# Shaping a minibinder for a Chloroflexota UPF0033 protein

The target is a UPF0033 domain-containing protein from Chloroflexota. Its site is a largely hydrophobic helical surface, bordered by loops and charged side chains.

Target sequence: MNTPIFPDATLDLGEKGCGQLVMEIMFAMREMTAGQTLLVTAYDPAAAGDIAAWCRMTGNTLMQTISNAPAKQFLLQKGQ

The 85-residue minibinder meets this site with two helices.

Starting design: SLVRRWFKEFKKEWVPYYKMFIEEPKEQGVSKKEVMDYLYSLVRRELRYDLKKYLGEGSVIDEKLIEEMAEEVMKILKKYWDRLQ

Modelled complex:
Amino acid sequence: MNTPIFPDATLDLGEKGCGQLVMEIMFAMREMTAGQTLLVTAYDPAAAGDIAAWCRMTGNTLMQTISNAPAKQFLLQKGQ
Amino acid sequence: SLVRRWFKEFKKEWVPYYKMFIEEPKEQGVSKKEVMDYLYSLVRRELRYDLKKYLGEGSVIDEKLIEEMAEEVMKILKKYWDRLQ
């Protein structure tokens, strides 16, 4: 049984990857304030690496990764 | 060629977004090398995916051409990094 997650926003990227995946996350985060959370759903196998790199480079936090095959989910927290 | 025309449109579409990526990491103090290394990887993957869609299923992608096109994009981004205040 999974622990419930109550994010401030959600984003389902479907099969999107590469630059489009990162751009969609960037645009979603622009609408958020510091401390708010975003639950991202992605199917692209490269998503984990791209999201981790994006968070590191932008000062956002990757709080949690959840594998719910065939997708993965990523709980992100907006930084300053 | 058809690929060179496609690449011209690719640059018009994506370069503004890659420039937007540069702004926050630079402000956050991330090194130029780290940001450019990531963007090079991202640009190559995006070129490969979009060119494959343009050429159609079963097309063979010339990785040497991908690297050449990515390096053109990276020259633009490195100059932008240097000019950004």

Every structure and binding outcome here is computationally predicted, not measured. Each step alters the reference, the best design so far, which is initially the starting design.

## Step 1: Met20Trp and Glu46Ile

Is Met20Trp with Glu46Ile an upgrade over the reference for binding?

Prediction: No, it's a downgrade. In the reference, binder Met20 lies against target Met26, Phe27 and Arg30, while binder Glu46 hydrogen-bonds to the backbone of target Gly19. The variant has no reliable modelled placement, and neither substitution can be blamed alone.

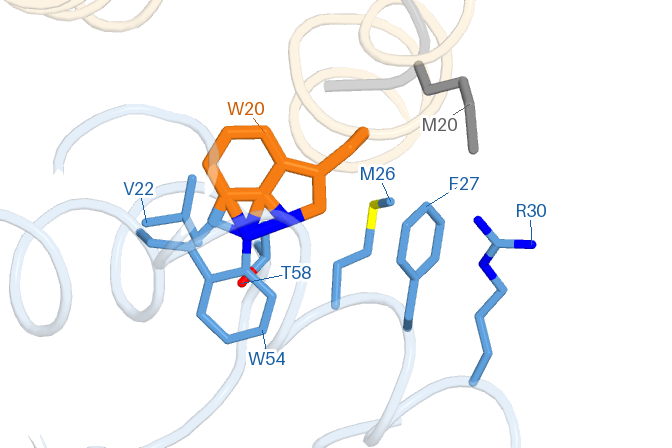
Met20Trp, with the old side chain gray, the new one orange, and target residues including Met26, Phe27 and Arg30 blue. Here and below, any dashes link polar atoms that lie close in one sampled model; the text counts only contacts that most of the models share.

## Step 2: Phe21Ser and Tyr49Phe

What do Phe21Ser and Tyr49Phe do to the interaction?

Prediction: They loosen it. Binder Phe21 normally touches target Val22, Met23 and Trp54, and binder Tyr49 touches target Cys18. Small, polar serine may leave that hydrophobic patch uncovered, but the substitutions come together and the variant's docking is uncertain.

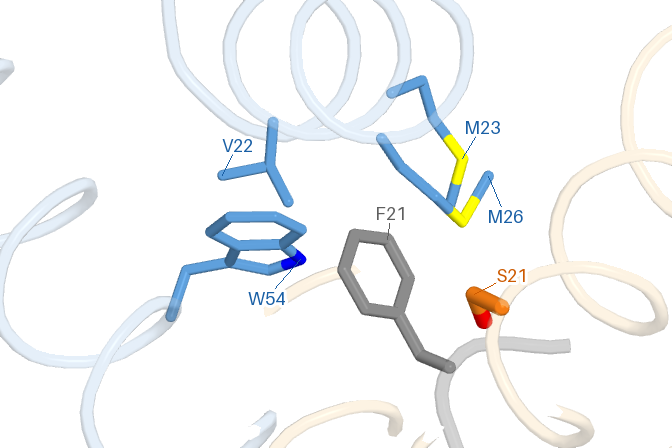
Phe21Ser beside target Val22, Met23, Met26 and Trp54.

## Step 3: Glu24Arg and Glu34Ala

Would you expect Glu24Arg with Glu34Ala to loosen the binder's hold?

Prediction: Yes, it loosens. Binder Glu24 rests on target Thr58, and binder Glu34 forms a salt bridge with target Arg56. Alanine cannot keep that bridge, which may contribute, though the variant's contacts cannot be read with confidence.

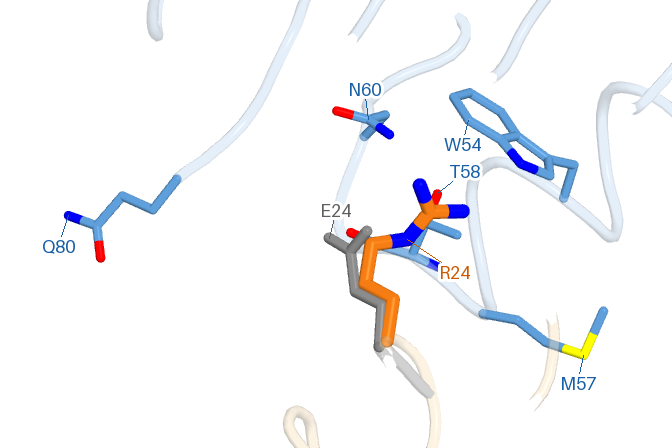
Glu24Arg, overlaid on the reference pose, near target Trp54, Met57 and Thr58.

## Step 4: Tyr38His

Is Tyr38His an upgrade for binding?

Prediction: No, it's a downgrade. The tyrosine hydrogen-bonds to target Asp50 and sits against target Ala53 and Met57. Shorter histidine probably cannot do both jobs, although no dependable pose is available to show this.

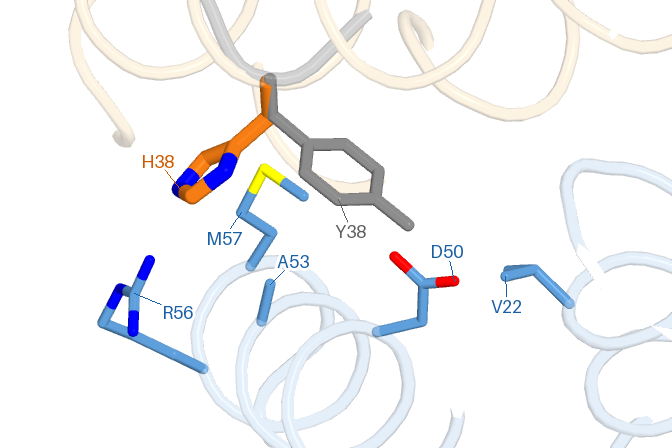
Tyr38His, overlaid on the reference pose, near target Asp50, Ala53 and Met57.

## Step 5: Tyr49Arg

Can you say what Tyr49Arg does to the interaction?

Prediction: It tightens it greatly, and this variant becomes the reference. Contact shifts from target Cys18 to neighbouring Gly17. A flexible, charged side chain may suit this loop better than a ring, but that small shift hardly explains so large a gain.

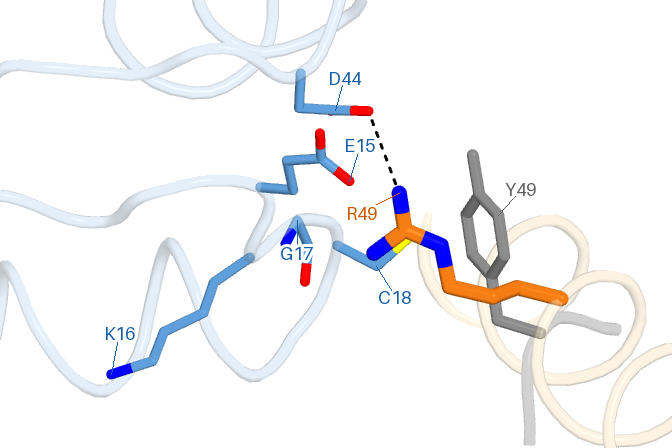
Tyr49Arg beside target Glu15, Lys16, Gly17, Cys18 and Asp44.

## Step 6: Leu42Met

Would you expect Leu42Met to loosen the hold?

Prediction: Yes, sharply, so Leu42 stays. Both side chains touch target Cys18 and Gly19, leaving the loss unexplained by contacts. Branched leucine may fit here more snugly than the longer, more flexible methionine.

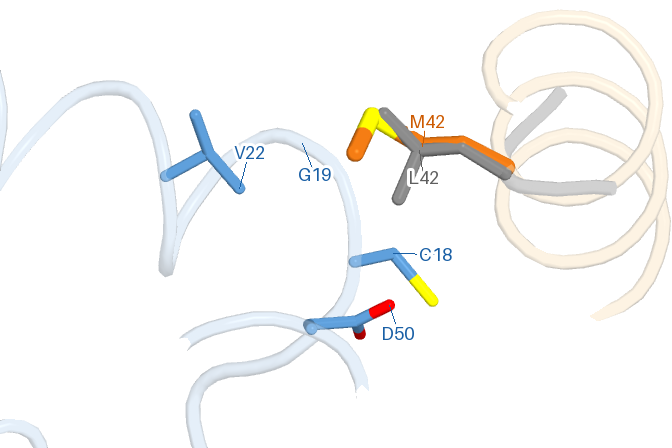
Leu42Met beside target Cys18, Gly19, Val22 and Asp50.

## Step 7: Phe21Leu

Is Phe21Leu an upgrade over the reference?

Prediction: Yes, it's an upgrade, and it is carried forward. In the reference, phenylalanine touches target Val22, Trp54 and Met57. Leucine trades Met57 for target Met23 and Met26, while binder Pro25 gains contact with target Trp54. The smaller hydrophobic side chain may let the first helix settle better.

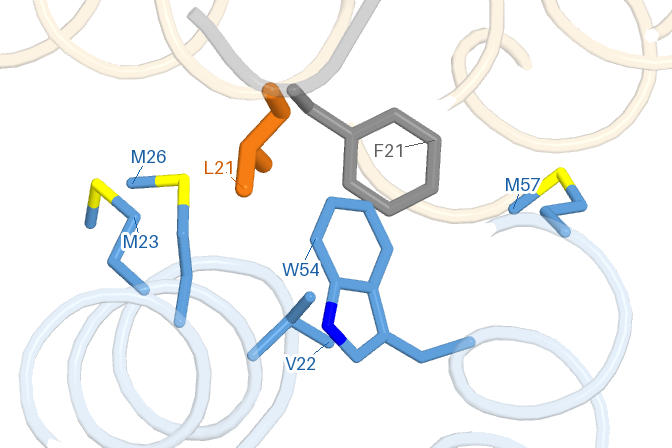
Phe21Leu among target Val22, Met23, Met26, Trp54 and Met57.

## Step 8: Leu42Gln

What does Leu42Gln do to the interaction?

Prediction: It loosens it. Glutamine keeps leucine's contacts with target Cys18 and Gly19, adding hydrogen bonds to the Gly19 backbone and target Asp50. Meanwhile, binder Tyr38 shifts its bond from the Asp50 side chain to its backbone. The new bonds may not repay the cost of taking an amide out of water.

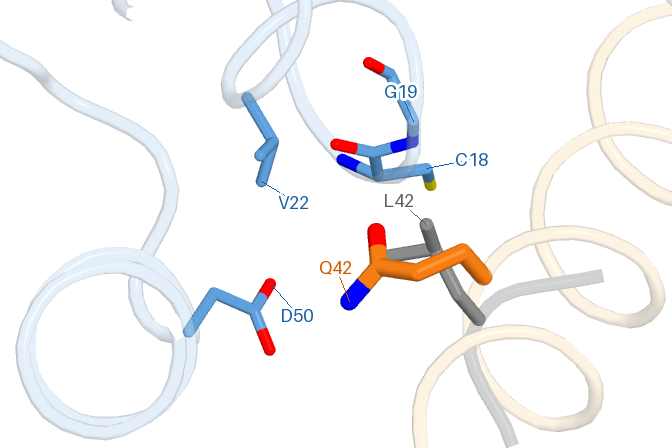
Leu42Gln beside target Cys18, Gly19, Val22 and Asp50.

## Step 9: Tyr17Leu and Glu46Trp

Would you expect Tyr17Leu with Glu46Trp to loosen the hold?

Prediction: Yes, by a wide margin. Binder Leu17 keeps tyrosine's contacts with target Met23 and Phe27. Binder Trp46 still touches target Cys18 and adds Gln20, but loses glutamate's bond to the target Gly19 backbone. Its bulk may be awkward here, though neither substitution is tested alone.

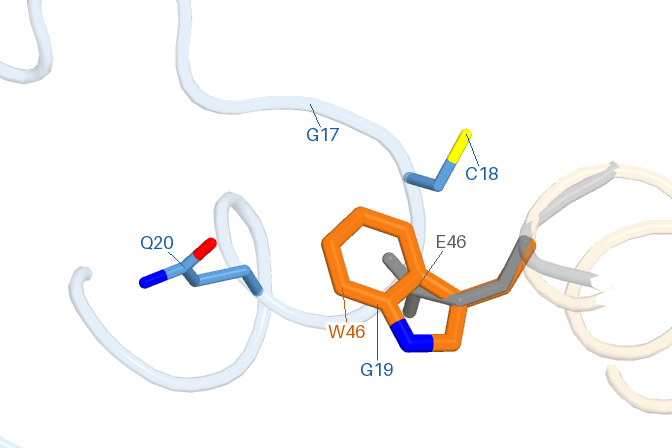
Glu46Trp beside target Gly17, Cys18, Gly19 and Gln20.

## Step 10: Val30Trp

Is Val30Trp an upgrade for binding?

Prediction: No, it's a large downgrade. Valine, in a binder loop, touches target Met57. Tryptophan contacts both target Arg56 and Met57 and bonds to their backbones. However, binder Glu34 loses its salt bridge, and binder Leu21 and Pro25 leave target Trp54, suggesting that the large ring pries its neighbours away.

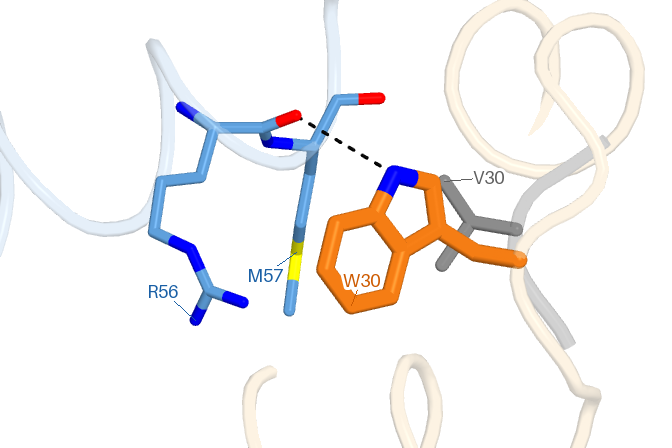
Val30Trp beside target Arg56 and Met57.

## Step 11: Glu46Lys

Can you say what Glu46Lys does to the interaction?

Prediction: Nothing notable; the interaction holds, and Glu46 stays. Lysine still touches target Cys18 but drops the bond to the target Gly19 backbone. Either that bond matters little, or gains elsewhere compensate, such as binder Tyr38 meeting target Trp54.

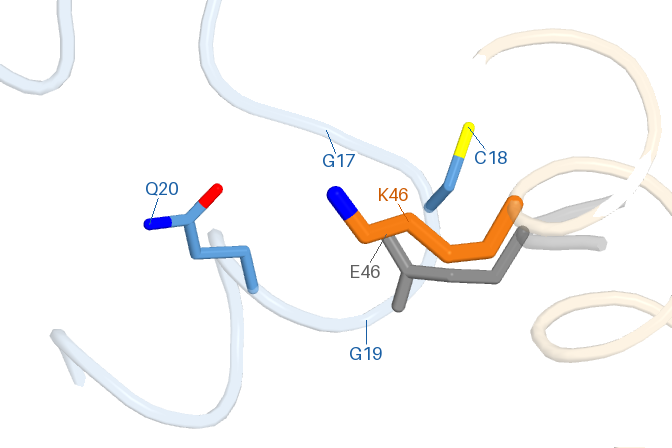
Glu46Lys beside target Gly17, Cys18, Gly19 and Gln20.

## Step 12: Gln28Leu

Would you expect Gln28Leu to loosen the hold?

Prediction: No, the hold is about the same, and the reference stands. Both side chains rest on target Thr58, so this contact apparently does not need glutamine's amide.

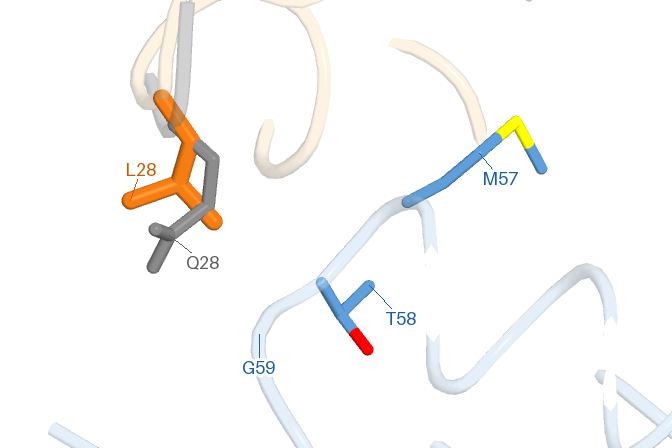
Gln28Leu beside target Met57, Thr58 and Gly59.

## Step 13: Leu21Tyr

Is Leu21Tyr an upgrade over the reference?

Prediction: No, it's a steep downgrade. Leucine reaches target Val22, Met23, Met26 and Trp54, whereas tyrosine keeps only Val22. Binder Pro25 also loses target Trp54. A hydroxyl-tipped ring seems too long and polar for this patch.

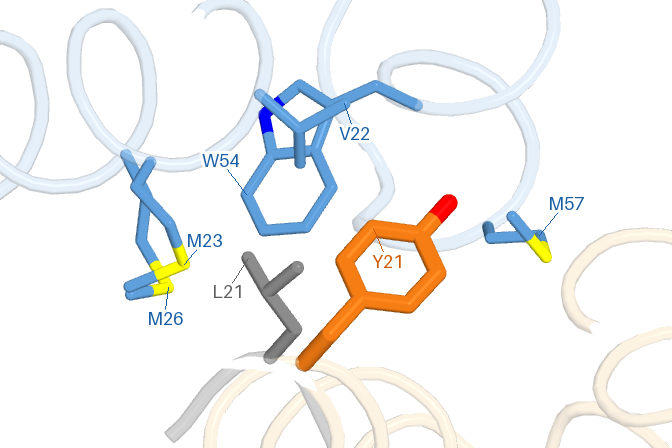
Leu21Tyr among target Val22, Met23, Met26, Trp54 and Met57.

## Step 14: Tyr17Gly and Gln28Arg

What do Tyr17Gly and Gln28Arg do to the interaction?

Prediction: They tighten it, and both enter the reference. Where binder Tyr17 covers target Met23 and Phe27, glycine only grazes Met23 and Met26. Binder Arg28 keeps the contact with target Thr58 and adds hydrogen bonds to the backbones of target Thr58 and Gln80. Binder Tyr18 also reaches target Gly19 and Met23, bonding to the Gly19 backbone. Either substitution, or both, could be responsible.

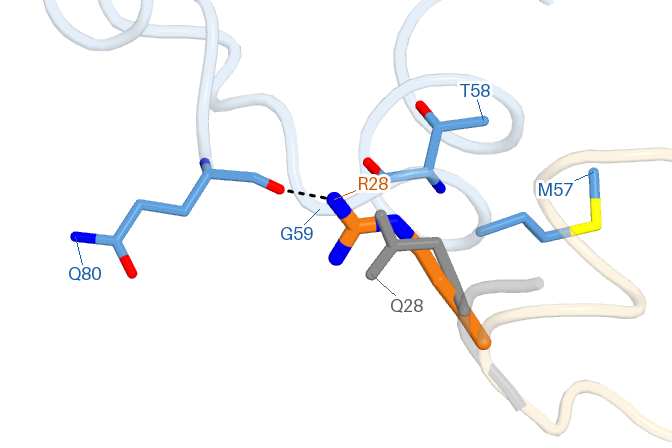
Gln28Arg beside target Met57, Thr58, Gly59 and Gln80.

## Step 15: Tyr18Leu and Arg49Gln

Would you expect Tyr18Leu with Arg49Gln to loosen the hold?

Prediction: Yes, it loosens. Binder Leu18 loses tyrosine's bond to the target Gly19 backbone and just brushes target Met23. Binder Arg49 bonds to the target Glu15 backbone in this reference, whereas glutamine only skims target Cys18. Both replacements may be too short, but their effects cannot be separated.

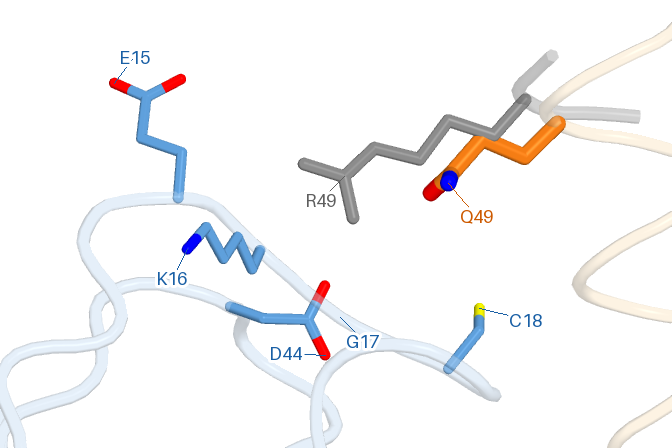
Arg49Gln beside target Glu15, Lys16, Gly17, Cys18 and Asp44.

## Step 16: Met20Leu

Is Met20Leu an upgrade for binding?

Prediction: No, it's a sideways move, and Met20 stays. Both side chains lie against target Met26 and Phe27, which appear to accept either medium-sized hydrophobic partner.

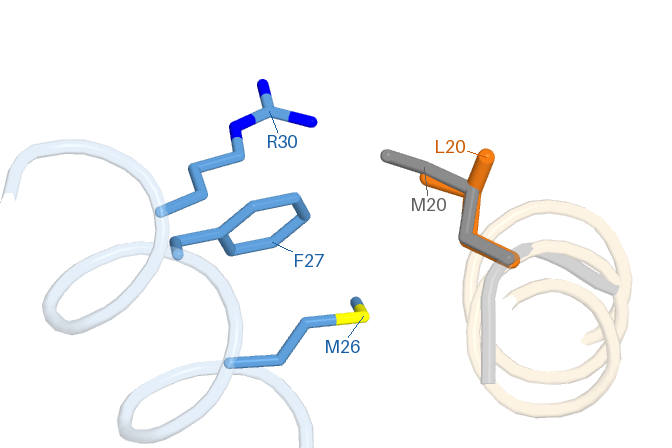
Met20Leu beside target Met26, Phe27 and Arg30.

## What this target wants from a binder

The best design comes from step 14 and carries Tyr17Gly, Phe21Leu, Gln28Arg and Tyr49Arg. Its interface is confidently modelled, and it is predicted to bind far better than the start.

Final sequence: SLVRRWFKEFKKEWVPGYKMLIEEPKERGVSKKEVMDYLYSLVRRELRRDLKKYLGEGSVIDEKLIEEMAEEVMKILKKYWDRLQ

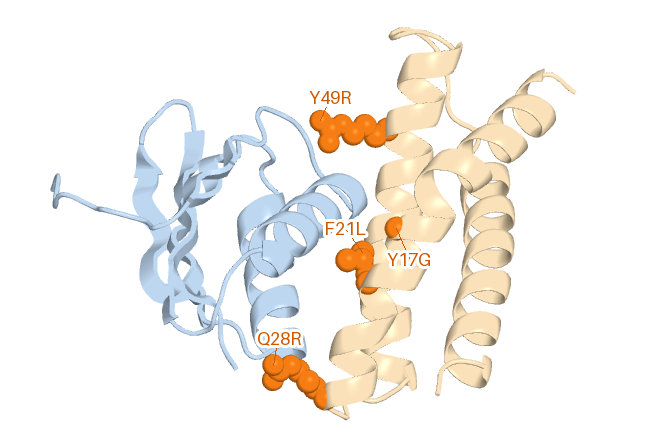
The whole final complex, with the target pale blue, the binder pale orange and side chains that differ from the start as orange spheres.

At the hydrophobic centre, the predictions favor leucine at binder position 21, against target Val22, Met23, Met26 and Trp54, and leucine at 42, against target Cys18 and Gly19. They also favor binder Tyr38, which combines packing with a hydrogen bond to target Asp50. Binder position 20 accepts methionine or leucine.

At the edges, they favor long side chains that reach the target's backbone, most clearly binder Arg49. Support for binder Tyr18, Arg28 and the Glu34 salt bridge is less direct, since those choices are tested only in pairs. Binder position 46 tolerates either glutamate or lysine.

The predictions argue against aromatic rings at binder position 21, tryptophan at 30, histidine at 38, and methionine or glutamine at 42. Added hydrogen bonds appear to be a poor bargain when they displace good hydrophobic packing.